A binder for this site on a bacterial DUF559 domain-containing protein faced a problem of mixed chemistry: a largely helical surface where nonpolar side chains lay among lysines, arginines and a few acids. Covering such a surface means burying its greasy parts without stranding charges away from water or a partner.

Target sequence: MANAFARSLRKSLTQQEAKLWVKLRELKSLGFHFRRQAPIRHIIVDFVSFRDLLVIEVDGGQHNFDEAARKDEARDAFLRGEGFRVLRFWNHEVDRNLNGVMEAVATALGTPTRPA

The starting design, a 73-residue minibinder that met the site with four strands and their loops: PESKEIIKKKLKKLKFKQDFSDDDLFQKQVNDYIYIFVYERLDGKQKVYVIDFKNDEEYDYEIKSVDEVKKLL

Predicted starting complex, target first:
């Protein structure tokens, strides 16, 4: 019963998620493969590279309420327990500092964001 | 290839918005469900990405001129 609402959730993509996905797709040319809306056990993550054990999450900023923050912490702890590194970005970071977001991703992957 | 100044001019005329931090990324939301991105690949080539999350469709292709995006509008 708890997941009936999750099955009815809109499969929509925020502008920030779409923009980040465009950039993550380009890392394929460097050998890094991300999936979108991918399951890890009972959790659906925004983006994941299974080879690199890297999860990337984009948050709307309105998850600053105590309940939402607690769920994010438990979610991150679970993912890290499964062996994943978790990078979490606010929508405004993707909007205002996409280059900085991609630098953080590249650092996590051990690669530059632009080819030399 | 088109200069960055020409690309920016043409895309702004077509009402694409330039990303705040990535000067080579432009986007337009055509309606509530469709986004079009025009951007420079890591190898320097221009690409268009279209995503339609209402119909669960997405595709991309390389372009030689940003004028080619007019057919999507």
């Amino acid at each position: 019963m708890a997941n009936a609402f999750a099955r009815s959730l809109r499969k929509s993509l925020t502008q920030q998620e779409a923009k980040l996905w465009v950039k993550l797709r380009e890392l394929k040319s460097l050998g890094f493969h991300f999936r979108r809306q991918a399951p890890i056990r009972h959790i659906i993550v925004d983006f994941v590279s299974f080879r690199d054990l890297l999860v990337i999450e984009v948050d709307g900023g309105q998850h600053n309420f105590d309940e939402a923050a607690r769920k994010d912490e438990a979610r991150d702890a679970f993912l890290r327990g499964e062996g994943f590194r978790v990078l979490r970005f606010w929508n405004h970071e993707v909007d205002r500092n996409l280059n900085g977001v991609m630098e953080a991703v590249a650092t996590a992957l051990g690669t530059p964001t632009r080819p030399a | 290839p088109e200069s960055k100044e020409i690309i920016k001019k043409k895309l702004k005329k077509l009402k694409f918005k330039q990303d705040f931090s990535d000067d080579d990324l432009f986007q337009k939301q055509v309606n509530d469900y469709i986004y079009i991105f025009v951007y420079e690949r890591l190898d320097g080539k221009q690409k268009v990405y279209v995503i339609d999350f209402k119909n669960d469709e997405e595709y991309d292709y390389e372009i030689k001129s940003v004028d080619e995006v007019k057919k999507l509008l």

All structures and binding effects described here were computed, not measured.

## Mutant 1: S21D

The binder's loop residue Ser21 touched target Asn97 and Asn99 and hydrogen-bonded to the backbone of Leu98 and Asn99. The predicted interaction with the target was essentially unaffected by S21D. Aspartate kept those contacts and added a hydrogen bond to Asn99, while binder Leu42 lost touch with target Leu30. Either small polar side chain seemed to serve, and serine stayed.

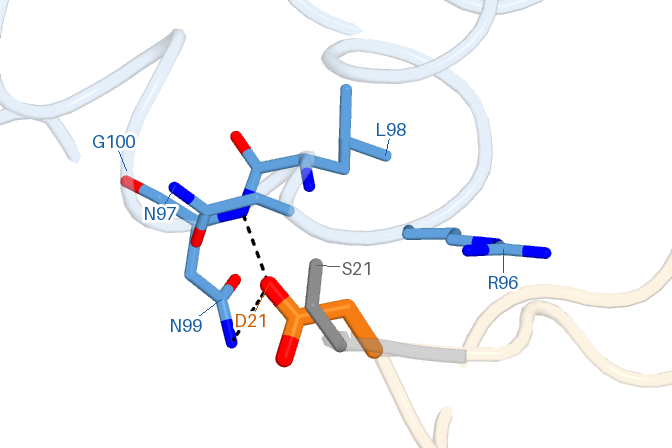
S21D is shown near target Asn97, Leu98 and Asn99, with the old side chain gray, the new one orange and target residues blue. The close-ups each come from a single predicted structure, whose polar contacts are dashed; the description keeps to bonds found in a majority of the models.

## Mutant 2: F53N

Phe53, in a binder loop, rested against target Leu13. Compared with the starting design, F53N produced tighter predicted binding. Asn53 touched target Ser12 and hydrogen-bonded to the backbone of Leu13, while binder Tyr49 gained a hydrogen bond to target Arg25 and binder Ile51 reached target Ala18. Loops often leave backbone groups unpaired, which may be why an amide suited this spot better than a ring. F53N was carried forward.

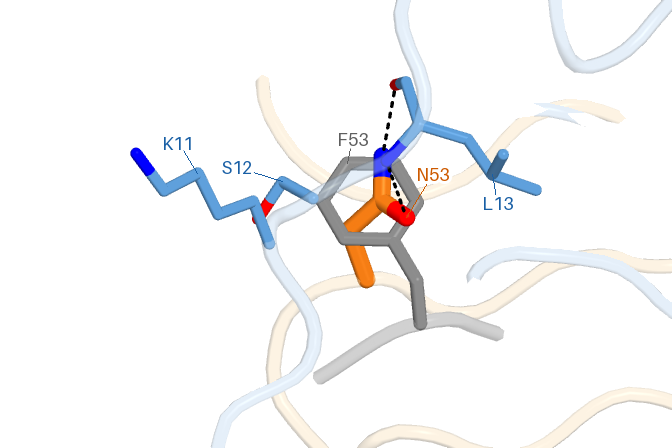
F53N is shown beside target Lys11, Ser12 and Leu13.

## Mutant 3: L25K

Leu25, on the binder's first strand, lay against target Lys19. In comparison to the best design so far, the binder carrying L25K showed a large loss of predicted affinity. The mutant could not be placed reliably on the target, so its contacts were unknown. A positive charge beside Lys19 may have been repelled, or leucine's fit may simply have been missed. Leucine was retained.

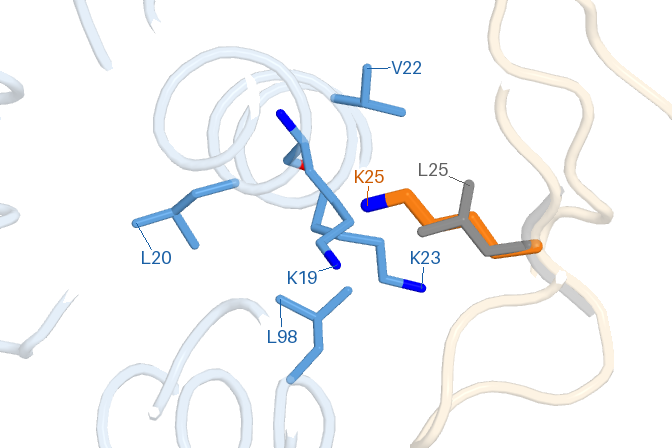
L25K is laid onto the earlier design's pose, near target Lys19, Val22 and Lys23.

## Mutant 4: Y49L

On the binder's third strand, Tyr49 contacted target Trp21, Val22 and Arg25, hydrogen-bonding to the tryptophan and the arginine. With Y49L in place, the binder was predicted to outbind the best design so far by a wide margin. Leu49 touched only Val22 and Arg25, but binder Leu42, Asn53 and Glu58 gained packing against target Arg114, Leu13 and Trp21, respectively. The smaller side chain probably let the surfaces settle together, outweighing the lost hydrogen bonds. Y49L was kept.

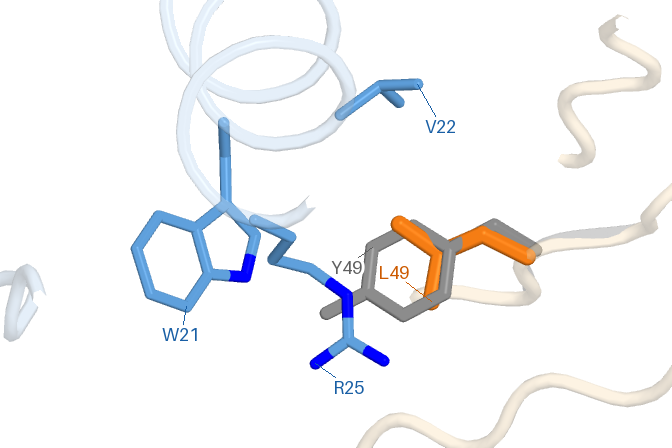
Y49L is shown with target Trp21, Val22 and Arg25.

## Mutant 5: D22E

The binder's loop residue Asp22 formed a salt bridge with target Lys23. A lengthening by one methylene, D22E, greatly weakened predicted binding. Glu22 kept the bridge and also touched target Leu98 and Asn99, so the contacts did not explain the loss. Aspartate remained.

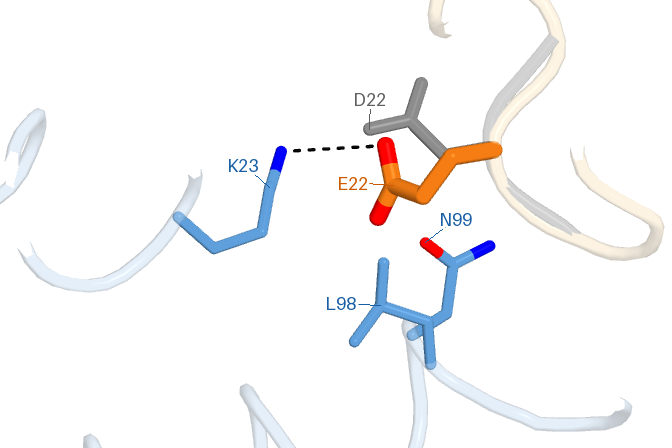
D22E is shown with target Lys23, Leu98 and Asn99.

## Mutant 6: L25F

L25F put an aromatic ring in place of the binder leucine that leaned on target Lys19. The modelled interaction suffered severely, and no trustworthy arrangement of the complex emerged. Since both lysine and the uncharged phenylalanine fared badly, the position likely depended on leucine's size and shape. The replacement was dropped.

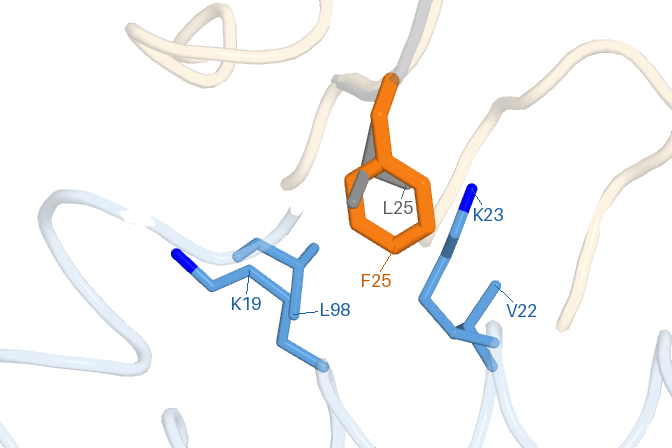
L25F is superimposed on the earlier design's pose, near target Lys19, Val22, Lys23 and Leu98.

## Mutant 7: F37V

Phe37, on the binder's second strand, covered target Ala18, Lys19 and Val22. F37V, when compared with the best design so far, produced looser predicted binding. Valine reached only Ala18, and the binder shifted: its Asp19 left target Lys19 and Leu98 for Gln15 and Gln16, coming close to the like-charged Asp95. The ring had apparently helped seat the sheet on the helix, and it was retained.

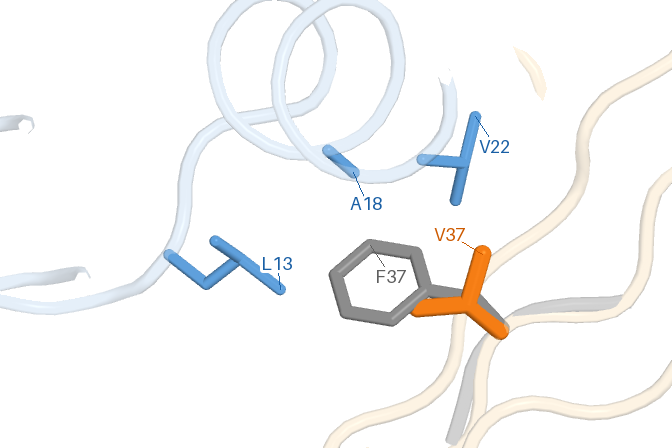
F37V is shown near target Leu13, Ala18 and Val22, with the old binder laid onto the new pose.

## Mutant 8: R41S

Further along that strand, binder Arg41 lay against target Glu26 and formed a salt bridge with it. Relative to the best design so far, the binder carrying R41S showed a gain in predicted affinity. Serine only grazed Glu26, but neighboring binder Leu42 now pressed against that glutamate and hydrogen-bonded to it through its own backbone. Exposed salt bridges often contribute little, and removing the long arginine may have allowed a closer approach. R41S was carried forward.

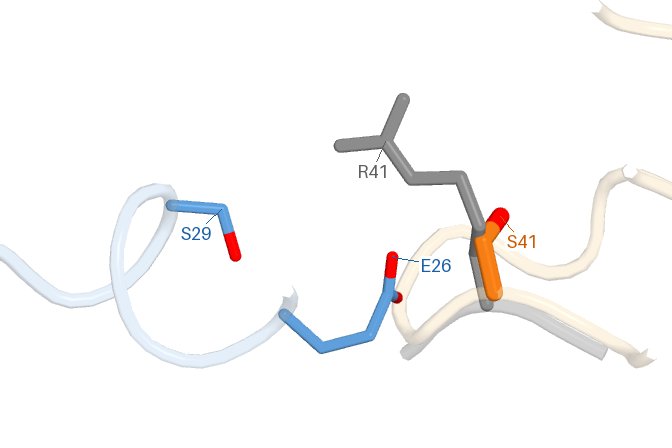
R41S is shown beside target Glu26 and Ser29.

## Mutant 9: N55D

Asn55, in a binder loop, had no lasting contact with the target. With N55D in place, the binder appeared to match the best design so far in computed affinity. Aspartate found no steady partner either, so its charge presumably had little to act on. Elsewhere, binder Gln27 lost contact with target Gln15. Asparagine stayed.

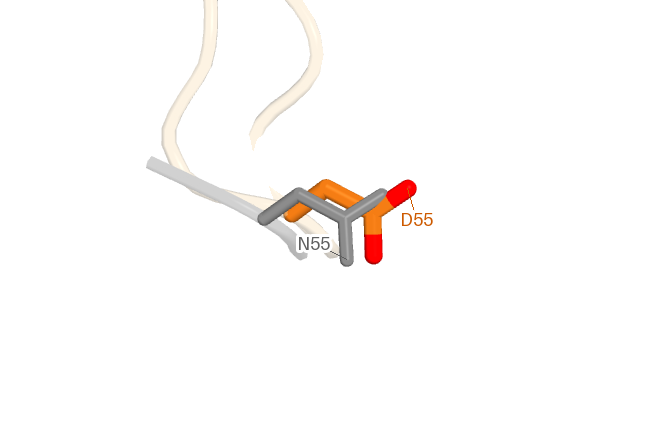
N55D is shown with no target residue close enough to draw.

## Mutant 10: F20E

The binder's loop residue Phe20 leaned on target Arg96. An exchange of ring for acid, F20E, left predicted binding about as it was. Glu20 touched Arg96 without forming a salt bridge. Binder Ser21 gained contacts with target Leu98 and Asn99, while binder Asp56 lost a salt bridge to target Arg10. The ring seemed dispensable, but the replacement was not adopted.

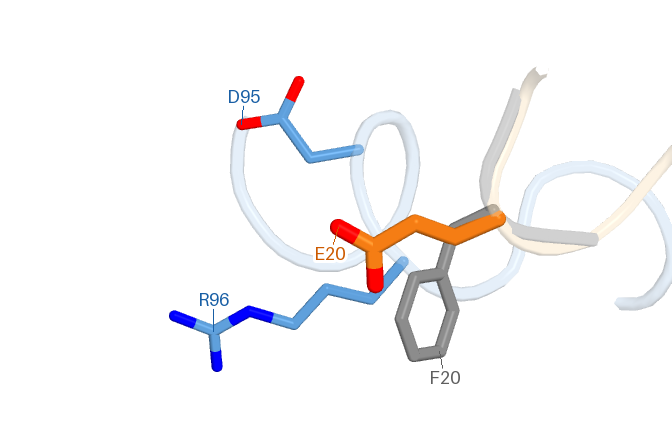
F20E is shown near target Asp95 and Arg96.

## Mutant 11: F37I

F37I replaced the binder ring spanning target Ala18, Lys19 and Val22 with a side chain slightly larger than valine. The predicted interaction suffered greatly. Ile37 touched target Leu13 and Ala18, the binder shifted again, and its Asp19 gave up target Lys19 and approached Asp95. Although β-branched residues generally suit strands, neither seemed able to supply phenylalanine's reach. The contacts left unclear why isoleucine cost more than valine. Phe37 stayed.

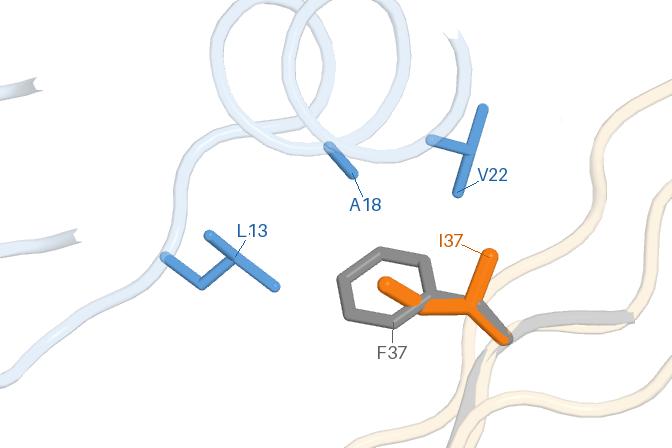
F37I is shown near target Leu13, Ala18 and Val22, with the old binder superimposed on the new pose.

## Mutant 12: L42N

Leu42, in a binder loop, touched target Glu26 and Leu30, and its backbone hydrogen-bonded to Glu26. Set against the best design so far, L42N produced roughly equivalent predicted binding. Asparagine lost the packing but kept that bond and added one to the backbone of Glu26; binder Ser41 also bonded to this glutamate. Polar gains may have offset nonpolar losses. Leucine was kept.

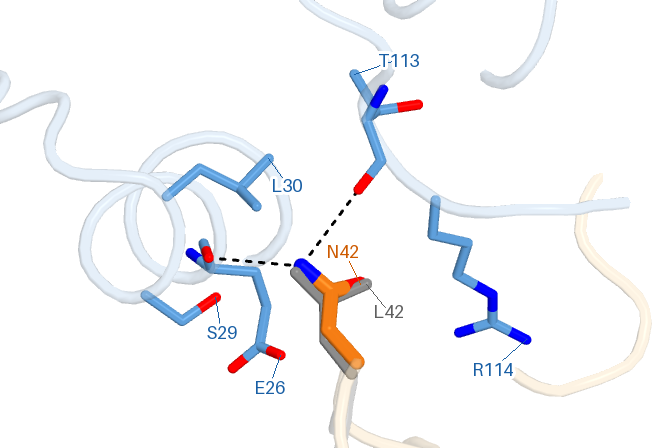
L42N is shown with target Glu26, Ser29, Leu30 and Arg114.

## Mutant 13: Q27L

Gln27, on the binder's first strand, rested on target Gln15. In comparison to the best design so far, the Q27L binder showed no real change in predicted affinity. Leucine made the same contact, suggesting that the amide was not needed, while binder Asp19 lost its packing against target Lys19. Glutamine remained.

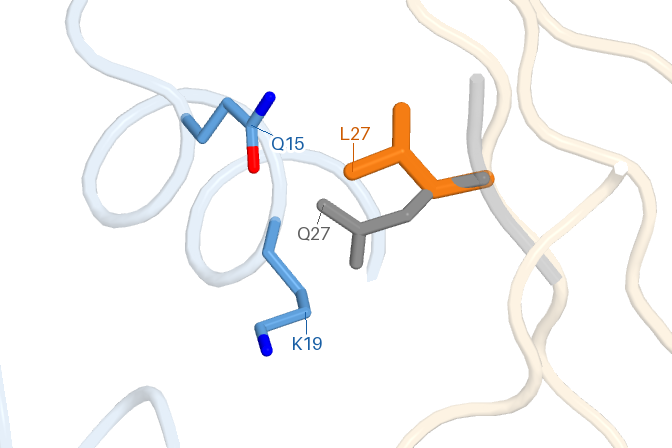
Q27L is shown beside target Gln15 and Lys19.

## Mutant 14: F20W

F20W enlarged the binder ring that lay against target Arg96. With it in place, the binder was predicted to be about level with the best design so far. Tryptophan still touched only Arg96, so its extra surface apparently went unused. The replacement was set aside.

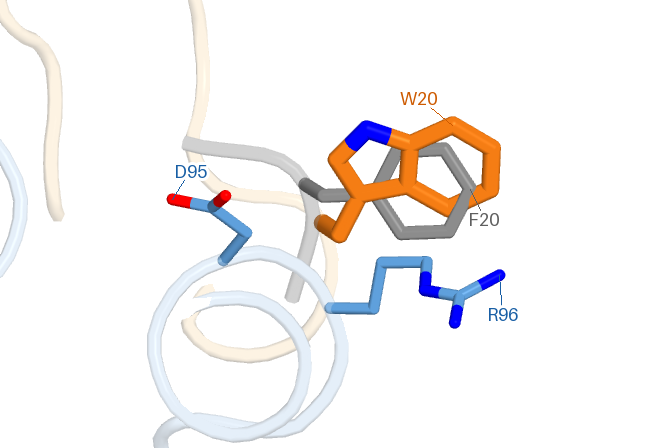
F20W is shown near target Asp95 and Arg96.

## Mutant 15: Q27F

Binder Gln27 had target Gln15 as its packing partner. An aromatic replacement, Q27F, left modelled binding much the same. The ring reached target Lys19 as well as Gln15, but binder Asp19 again lost its packing against Lys19, so one contact may simply have been traded for another. Glutamine was retained.

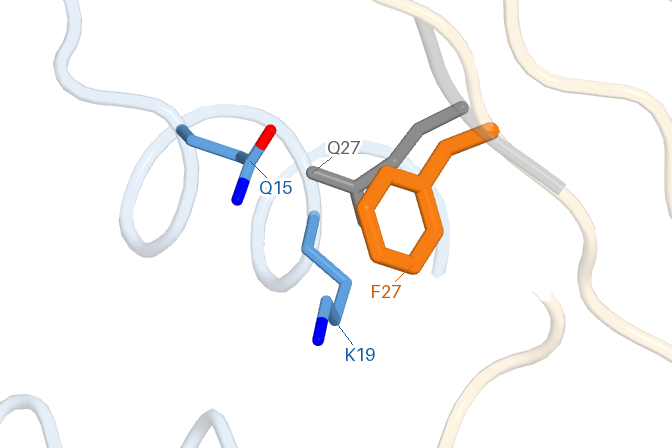
Q27F is shown with target Gln15 and Lys19.

## Mutant 16: L42Y

L42Y placed a tyrosine where binder Leu42 had met target Glu26 and Leu30. The computed interaction was largely unaffected. Tyr42 preserved those contacts, including the backbone hydrogen bond, and extended to target Leu27 and Arg114, while binder Ser41 bonded to Glu26. With leucine, asparagine and tyrosine all comparable, their shared backbone bond probably mattered more than the side chain. Leucine stayed.

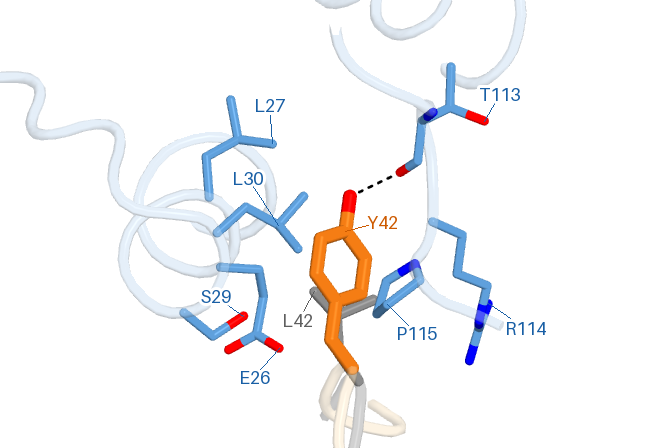
L42Y is shown among target Glu26, Leu27, Leu30 and Arg114.

## Mutant 17: E58W

Glu58, on the binder's fourth strand, formed salt bridges with target Arg25 and Arg36, and both touched and hydrogen-bonded to Trp21. Compared with the best design so far, E58W produced looser predicted binding. Tryptophan lay against the same residues without the polar bonds, and binder Tyr35 lost its hydrogen bond to the backbone of target Gln15. Bulk was apparently a poor substitute for a carboxylate beside these arginines. Glutamate was kept.

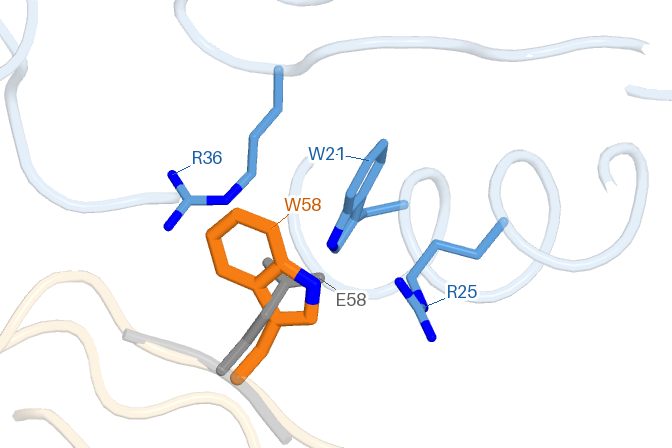
E58W is shown with target Trp21, Arg25 and Arg36.

## What the predictions favored

The best design overall carried F53N+Y49L+R41S and ranked far above the start in predicted binding.

Its sequence: PESKEIIKKKLKKLKFKQDFSDDDLFQKQVNDYIYIFVYESLDGKQKVLVIDNKNDEEYDYEIKSVDEVKKLL

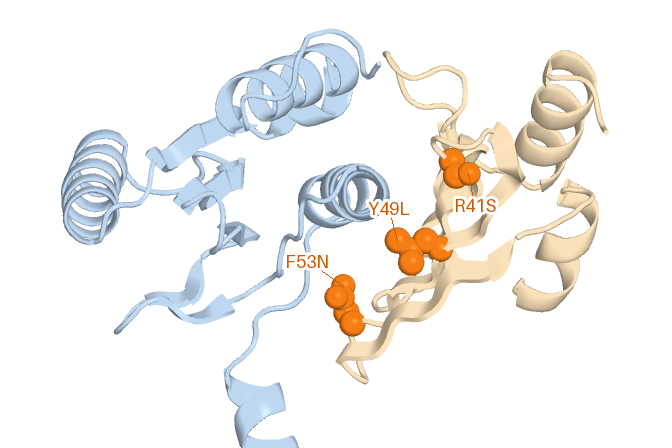
The final complex is shown with the target pale blue, the binder pale orange and the side chains that differ from the start as orange spheres.

At the center of the interface, the predictions favored nonpolar side chains of particular shapes against the target helix bearing Ala18, Lys19, Val22 and Arg25: phenylalanine at binder position 37 and leucines at 25 and 49. Around them, they favored acids facing the target's basic residues, specifically aspartate at 22 for Lys23 and glutamate at 58 for Arg25 and Arg36. Binder Asp19, Asp56 and Asp60 also formed salt bridges, although no mutant tested them.

Toward the edges, smaller polar residues were preferred: asparagine at binder position 53, which bonded to the target's backbone, and serine at 41, which seemed to let the adjacent binder backbone reach target Glu26. Binder positions 20, 21, 27, 42 and 55 tolerated the replacements tried without benefiting.

The changes to avoid in the binder, by these predictions, were lysine or phenylalanine at 25, valine or isoleucine at 37, a longer acid at 22 and tryptophan at 58. Extra contacts alone were a poor guide, since every replacement that improved predicted binding made a side chain smaller.